# Substitutions in an antibody Fv against a Leptospira HPt domain-containing protein

Target, an HPt domain-containing protein from Leptospira: MHLLIDWSRIESLVDMNDPEDQAWLKEMIASLLENMATRVENLDRLMLSKDPKDLQSELHQIKGVAANFGLAALSEVVIKAEALVKAGDVETSILEGKKFQGFGNPQNWNSKINSLRR

Starting Fv, with heavy (HC) and light (LC) chains each numbered sequentially: VH: QVQLVQSGAEVKKPGSSVKVSCKASGGRIDSPVSHWVRQAPGQGLEWMGEIILSSGDTDYNQRFKGRVTITADESTSTAYMELSSLRSEDTAVYYCARPELFSLTEGPAIWGQGTLVTVSS VL: DIVMTQTPLSLSVTPGQPASISCRSSQSFPPSNPNNLPHWYLQKPGQSPQLLIYEASKRASGVPDRFSGSGSGTDFTLKISRVEAEDVGVYYCMQMYGSSYTFGQGTKLEIK

A model of the two together, with the target as the first chain:
Amino acid sequence: MHLLIDWSRIESLVDMNDPEDQAWLKEMIASLLENMATRVENLDRLMLSKDPKDLQSELHQIKGVAANFGLAALSEVVIKAEALVKAGDVETSILEGKKFQGFGNPQNWNSKINSLRR
Amino acid sequence: QVQLVQSGAEVKKPGSSVKVSCKASGGRIDSPVSHWVRQAPGQGLEWMGEIILSSGDTDYNQRFKGRVTITADESTSTAYMELSSLRSEDTAVYYCARPELFSLTEGPAIWGQGTLVTVSS
Amino acid sequence: DIVMTQTPLSLSVTPGQPASISCRSSQSFPPSNPNNLPHWYLQKPGQSPQLLIYEASKRASGVPDRFSGSGSGTDFTLKISRVEAEDVGVYYCMQMYGSSYTFGQGTKLEIK
């Protein structure tokens, strides 16, 4: 799965030619990548434990982060997975959640994000 | 800096509805998550619900039993909270709140000024 | 709903002295995910709440280092190492783990 950041959202809100805006965005992207790696590890544990409350809470928080950063592909997956666990279908929620295991690997992010990270 | 500006105080009769608005302005970008929290006079804080402005996805405190409706207009970065079938115990200050910009947590950090809603006959 | 129980409900402190506020939850928060850990807010007189501590122990931007948070499981503590006059107000803990978010009852801090 390729992560697609909504660059139109980002570019409407920061000046990509302003060094202060670049530094600020670089720090935020680094924090996002670290957070996503941690959340993938948490989800891997939750897929084994299958606790519906823990899974629902984690998916809900990922949904908020995805919305905040404009991560459309992640938002679509996590909204679906959260709705499934809320409906009591933990097994299908886990299957849907597996689609974002790649979000924890920085190499799966597009080249523009990786350029800012360096 | 982002500011949340809420609509003005209201006086309502029991059985009616109130709709409070919350517009984000200033700062770099708005968080797309908006919470609503109320505080009755001399009492603590009570979470009412939340919305993701970009998707319209909502979650509600079940204690309101469908009396609360949260909506949004993403194009103006405005969230709305409507509370129906008002009772005297709904007299409270109603706050909107949002996480910090690019927050990695949903925790509300930026709060509006509050809107006093008085329900009296 | 997860109940958050604060103690004490009222606290009177001499300026410069420490203060400690406890928040106990009716359910344990998983230790492996710090995002589930409670937050702390201060509501100064006549003001909206402000975030002090998020995820049990992390200070929000601009919060002085005399504020600290700790805890795990069901027991969480907010500490002020040296209380100042500007710290007056009501302190709330908040959980965002359950399906509905809840606050503690509040702890009113006053200066002696």
């Amino acid at each position: 799965m390729h992560l697609l950041i909504d660059w139109s959202r980002i570019e409407s809100l920061v000046d990509m030619n302003d060094p202060e805006d670049q530094a600020w965005l670089k720090e935020m992207i680094a924090s996002l990548l670290e957070n996503m790696a941690t959340r993938v590890e948490n989800l891997d544990r939750l897929m084994l434990s299958k606790d519906p409350k823990d899974l629902q809470s984690e998916l809900h928080q990922i949904k908020g982060v995805a919305a905040n950063f404009g991560l459309a592909a992640l938002s679509e997956v996590v909204i679906k997975a959260e709705a499934l666990v809320k409906a009591g279908d933990v097994e299908t929620s886990i299957l849907e959640g597996k689609k974002f295991q790649g979000f924890g690997n920085p190499q799966n992010w597009n080249s523009k994000i990786n350029s800012l990270r360096r | 800096q982002v500011q949340l500006v809420q609509s003005g105080a209201e006086v309502k009769k029991p059985g009616s509805s109130v709709k409070v608005s919350c517009k984000a302005s200033g700062g770099r970008i708005d968080s797309p998550v908006s919470h609503w929290v109320r505080q009755a006079p001399g009492q603590g804080l009570e979470w009412m619900g939340e919305i993701i402005l970009s998707s319209g996805d909502t979650d509600y405190n079940q204690r309101f039993k469908g009396r609360v409706t949260i909506t949004a207009d993403e194009s103006t970065s405005t969230a709305y909270m409507e509370l129906s079938s008002l009772r005297s115990e709904d007299t409270a200050v109603y706050y909107c709140a949002r996480p910090e910009l690019f927050s990695l947590t949903e925790g509300p950090a930026i709060w509006g000024q509050g809107t006093l809603v008085t329900v009296s006959s | 709903d997860i109940v958050m129980t604060q103690t004490p409900l009222s606290l009177s402190v001499t300026p410069g002295q420490p203060a400690s506020i406890s928040c106990r939850s009716s359910q344990s928060f998983p230790p492996s995910n710090p995002n589930n850990l409670p937050h702390w807010y201060l509501q100064k007189p006549g003001q909206s709440p402000q975030l002090l501590i998020y995820e049990a122990s992390k200070r929000a931007s601009g919060v002085p280092d005399r504020f600290s948070g700790s805890g795990s499981g069901t027991d969480f503590t907010l500490k002020i190492s040296r209380v100042e006059a500007e710290d007056v107000g009501v302190y709330y803990c908040m959980q965002m783990y359950g399906s509905s978010y809840t606050f503690g009852q509040g702890t009113k801090l006053e200066i002696k």

All structures and binding effects described here were computed; none were measured.

## Candidate 1

Predicted affinity following HC L104W and LC N36H turned out lower than that of the parent, the starting Fv. The leucine had nestled against target S31, L32, N35 and F69, its backbone hydrogen-bonded to R39. Tryptophan, perhaps too bulky, reached only target V65, and neighbouring loop contacts disappeared. LC H36 kept the hydrogen bond to target S57 but lost Q61.

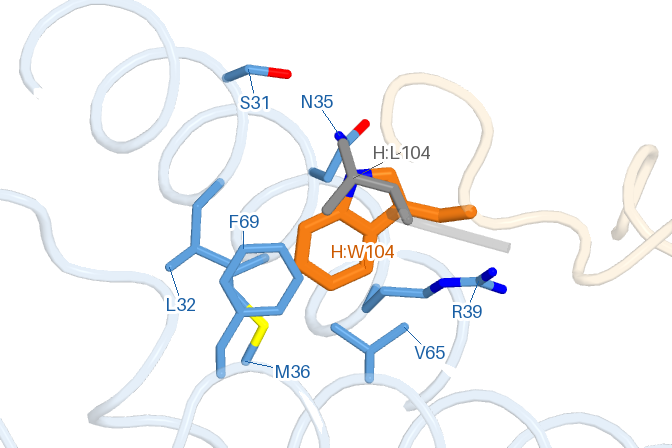
HC L104W near target S31, L32, N35, V65 and F69, with the old side chain gray, the new one orange and target residues blue. The close-ups each come from a single predicted structure, whose polar contacts are dashed; some don't hold up in repeat predictions, and the text doesn't count them.

## Candidate 2

The HC F102M/S103N variant was predicted to bind worse than the parent. HC F102 had rested against target W24, M28, N68 and F69, while the HC S103 backbone bonded to target N68. The variant could not be placed reliably, leaving the cause unclear.

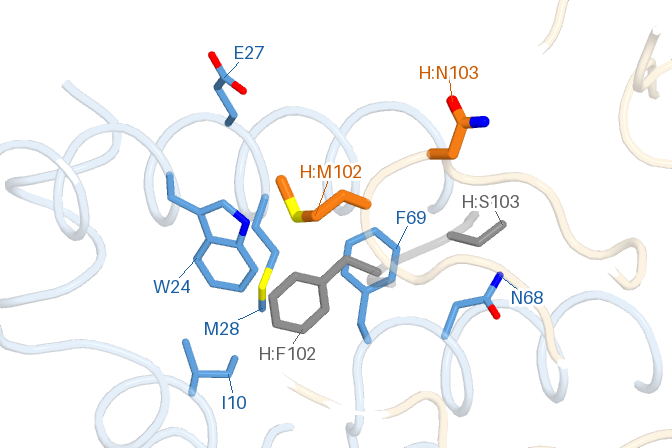
HC F102M and S103N near target W24, M28, N68 and F69.

## Candidate 3

In summary, HC T105S and E106Q with LC N35S made a neutral change in predicted binding, so the parent stayed. HC 105 made no lasting contact either way, and HC Q106 lost the hydrogen bond to target H60. LC S35 bonded to target R39 instead of Q61, possibly offsetting lost backbone bonds from HC S103 and L104.

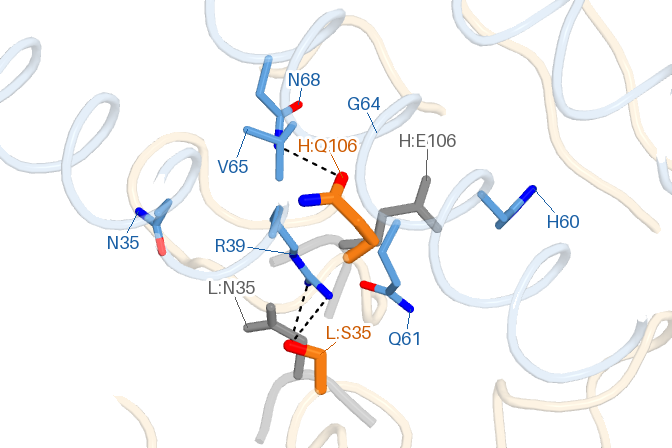
HC E106Q and LC N35S near target R39, H60, Q61 and G64.

## Candidate 4

The computed affinity of the HC S55D/D59L variant came out far behind the parent's. HC S55 had only grazed target I79, but HC D59 had formed salt bridges with target K63 and K86 and a hydrogen bond to H60. Leucine can form neither kind of bond, a plausible cause, although no dependable structure emerged.

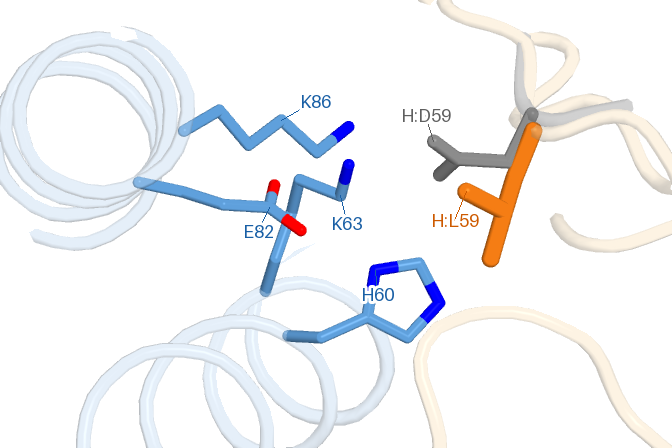
HC D59L, overlaid on the parent's pose, near target H60, K63, E82 and K86.

## Candidate 5

Introducing HC S103Q and LC N35E lowered predicted binding. LC E35 gained a salt bridge with target R39 and a hydrogen bond to target N35, but gave up the backbone bond to Q61. The bonds from HC 103, 104 and 106 to target N68, R39 and H60, respectively, also vanished. The new charge pair apparently could not repay those losses.

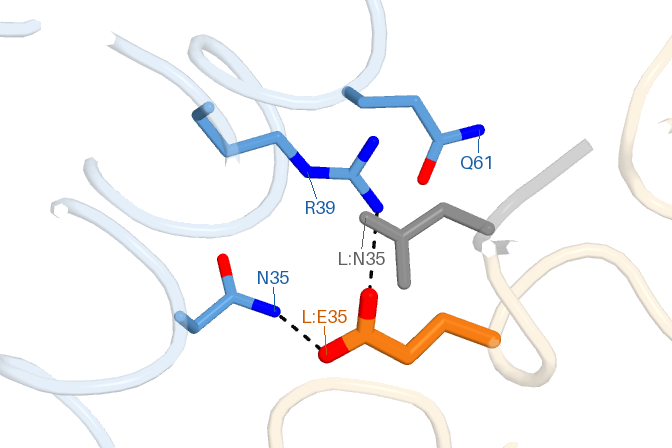
LC N35E near target N35, R39 and Q61.

## Candidate 6

HC F102G with LC N33S was flagged as probably indistinguishable from the parent in predicted affinity, and was not kept. Glycine surrendered most of the packing around target W24, M28 and F69, while LC S33 preserved the hydrogen bond to target E58. The contacts did not explain why losing the ring cost so little.

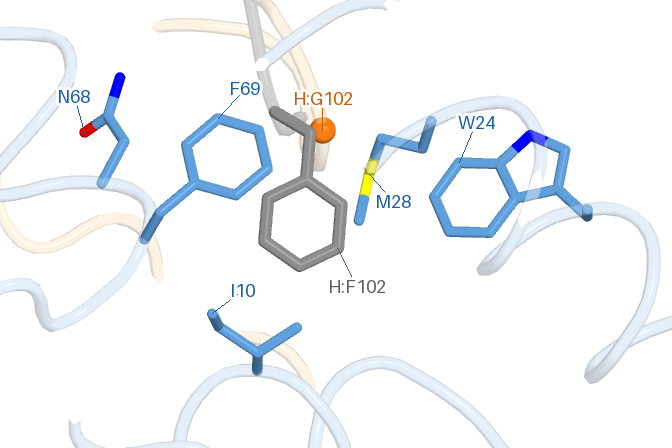
HC F102G near target W24, M28, N68 and F69.

## Candidate 7

Predicted affinity following HC D30S, P32S and S54G turned out higher, making this the new parent. HC D30 had brushed target R9, whereas serine settled against L13, a hydrophobic residue that may prefer an uncharged neighbour. HC S32 sat more loosely on target A67 and N68 than proline had, and HC 54 remained without a stable contact. No single substitution could be credited.

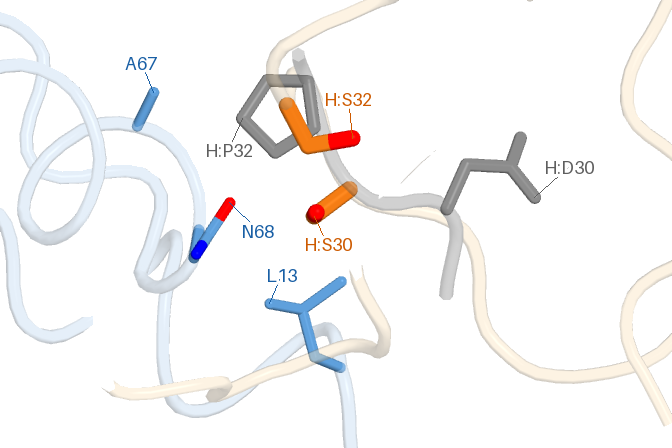
HC D30S and P32S near target L13, A67 and N68, with the old binder overlaid on the new pose.

## Candidate 8

The HC P99A/E106L variant was modelled to bind worse than its parent, candidate 7. Alanine retained little of proline's contact with target N68. Leucine lay against target Q61 and G64 without bonding to H60. HC L101 also left target W24, and LC N36 lost its bond to target Q61, suggesting a disturbance beyond the substituted sites.

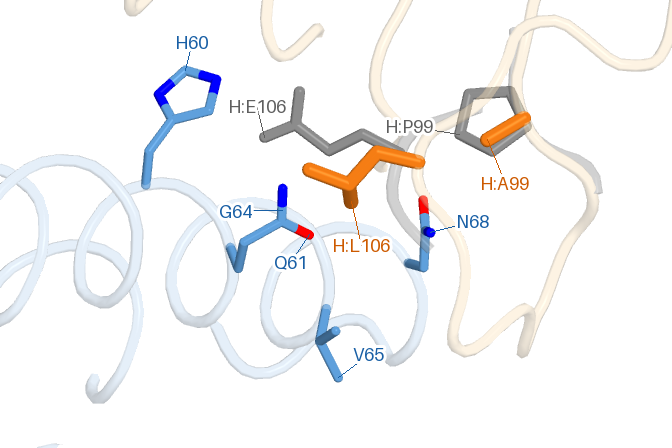
HC E106L and P99A near target H60, Q61, G64 and N68.

## Candidate 9

Taken together, HC S30F and D59Q were a predicted setback. Phenylalanine extended the contact with target L13 to N68 and F69, but HC P99, F102 and T105 lost interactions with target N68. Glutamine exchanged the salt bridges to target K63 and K86 for a hydrogen bond to H60. New contacts elsewhere seemingly did not compensate.

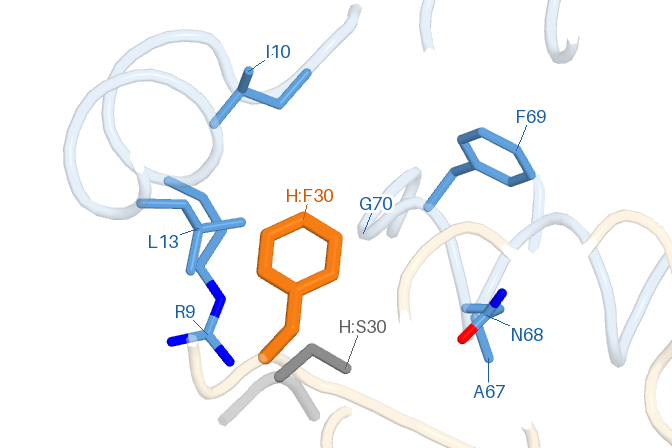
HC S30F near target L13, N68 and F69.

## Candidate 10

Set against the parent, the HC I52V/E100D variant came out behind in computed affinity. Valine still met target K63 and A67, and the shorter aspartate lost only a faint touch on N68. The cost may have been indirect: HC F102 lost target L13, F69 and its backbone bond to N68, while HC L101 moved onto target N68 and F69.

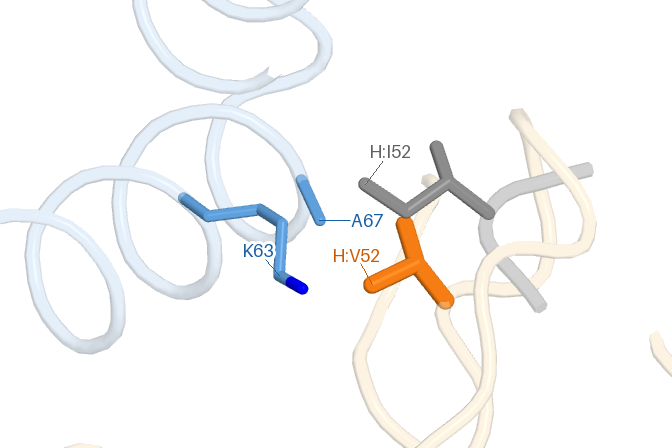
HC I52V near target K63 and A67.

## Candidate 11

Introducing HC L101T and E106H sharply lowered predicted binding. The leucine had covered target L13 and W24, and the glutamate had bonded to H60. Smaller, polar threonine may suit that hydrophobic patch poorly, but there was no trustworthy pose to support this or to separate the substitutions.

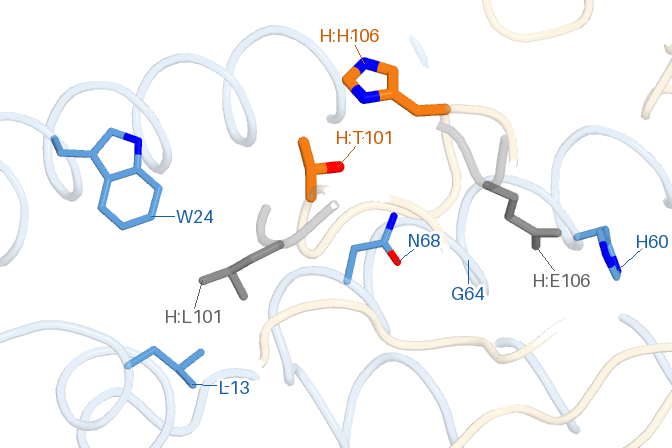
HC E106H and L101T, overlaid on the parent's pose, near target L13, W24, H60 and G64.

## Candidate 12

HC R28S, D59N and P99H were flagged together as probably binding far more loosely than the parent in the prediction. HC R28 had paired with target D21 and leaned on L13 and V14, HC D59 had paired with target K63 and K86, and HC P99 had contacted target N68. Removing the charges may have mattered, though the variant's placement was uncertain.

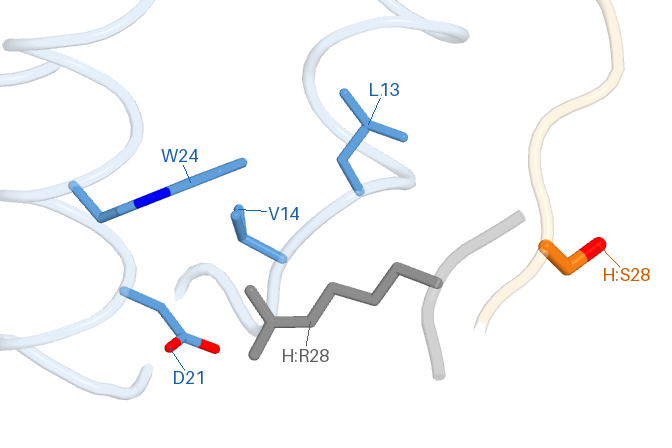
HC R28S near target L13, V14, D21 and W24.

## Candidate 13

Predicted affinity following HC S31N and LC S99G turned out higher, and both were carried forward. HC N31 lost serine's hydrogen bond to target R9, while LC 99 traded a glancing contact with target Q56 for one with H60. The benefit may have arisen nearby, as HC S32 closed onto target A67 and N68, and LC Y97 bonded to the target D54 backbone.

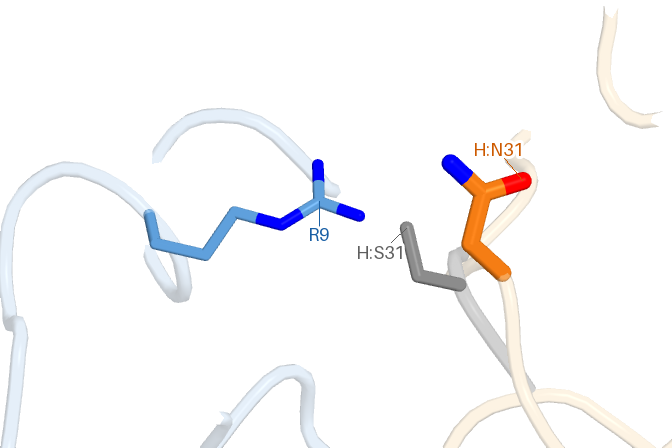
HC S31N near target R9.

## Candidate 14

The variant with HC E106P and LC P30K was predicted to bind better than candidate 13 and became the parent. LC P30 had scarcely reached target D54, whereas the long, positive lysine formed a salt bridge with it. HC P106 rested on target Q61, relinquishing H60 and G64, and LC N33 lost its bond to target E58. The charge pair or a stiffer HC loop could have helped, but neither was tested alone.

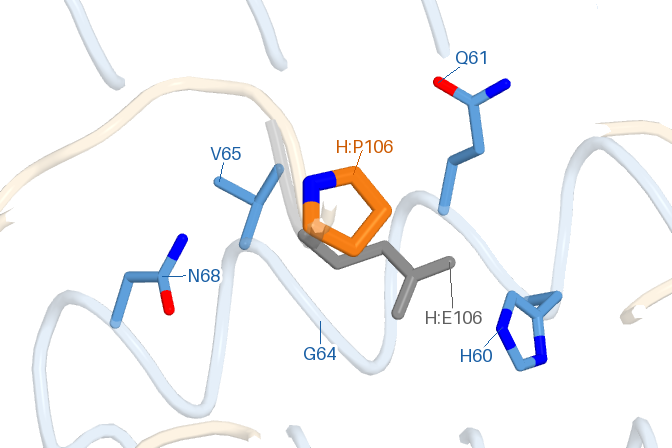
HC E106P near target H60, Q61 and G64.

## Candidate 15

On balance, LC S32D and N33Y were predicted to be neutral, and the parent was retained. Aspartate kept the backbone bond to target R45 and added packing there. Tyrosine replaced marginal contacts at target N42 and E58 with closer ones at N42, L46 and D54. More contact brought no evident gain.

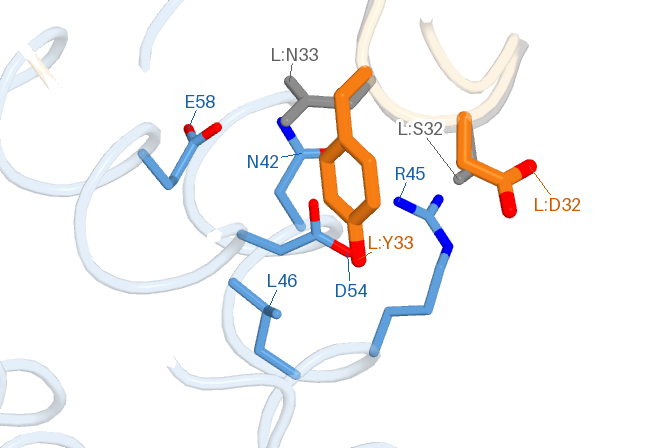
LC N33Y and S32D near target N42, R45, L46 and D54.

## Candidate 16

Modelled affinity with HC L104F and LC G99S came out behind the parent's. Phenylalanine kept leucine's partners, and the restored serine bonded to target Q56 and pressed closer to H60. However, HC S30, L101 and F102 lost target L13, W24 and L25, respectively. The larger side chains may have eased the binder away from that patch.

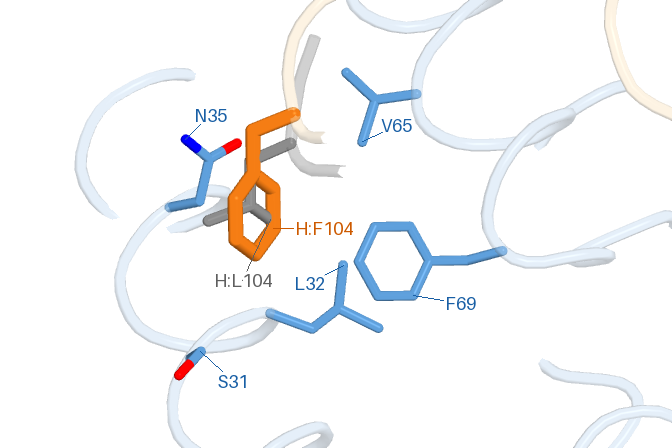
HC L104F near target S31, L32, N35 and F69.

## The resulting design

Candidate 14 was best overall, with far better predicted binding than the starting Fv and a confidently modelled interface. It carried HC D30S, S31N, P32S, S54G and E106P, plus LC P30K and S99G.

Final sequence: VH: QVQLVQSGAEVKKPGSSVKVSCKASGGRISNSVSHWVRQAPGQGLEWMGEIILGSGDTDYNQRFKGRVTITADESTSTAYMELSSLRSEDTAVYYCARPELFSLTPGPAIWGQGTLVTVSS VL: DIVMTQTPLSLSVTPGQPASISCRSSQSFKPSNPNNLPHWYLQKPGQSPQLLIYEASKRASGVPDRFSGSGSGTDFTLKISRVEAEDVGVYYCMQMYGGSYTFGQGTKLEIK

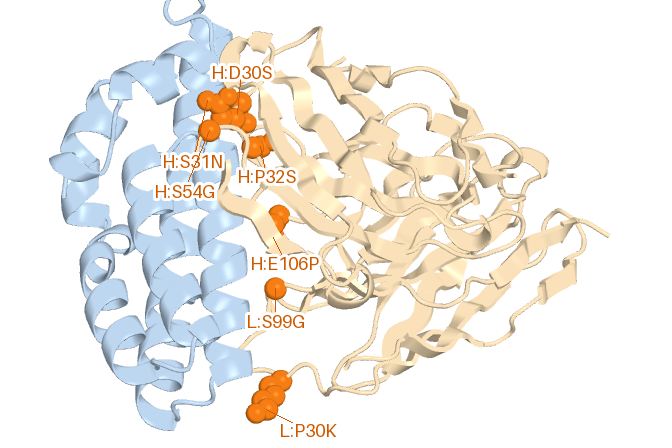
The final complex, with the target pale blue, the binder pale orange and side chains that differ from the start as orange spheres.

## What the predictions favored

Because substitutions always came in groups, these preferences are inferences.

The predictions favored hydrophobic side chains in the third HC binding loop: HC L101 on target L13 and W24, and leucine rather than an aromatic at HC 104, beside target L32 and F69. Target N68 was held by HC P99 and the backbones of HC F102, S103 and T105. HC F102 packed broadly, although glycine was tolerated there in the starting Fv.

Around this core, they favored complementary charges: HC R28 with target D21, HC D57 and D59 with target K63 and K86, and LC K30 with target D54. HC E50 and LC Y101 hydrogen-bonded to target H60, and LC Y97 to target D54, though none of these was varied. Small residues at HC 30, 32 and 54 and LC 99 accompanied gains, as did proline at HC 106, where the bond to target H60 was dispensable.

The predictions disfavored every candidate that neutralized HC D59, replaced HC P99, or enlarged HC S103 or L104. Added bulk or a new bond was generally a poor trade when it displaced existing contacts around target L13, W24 and N68.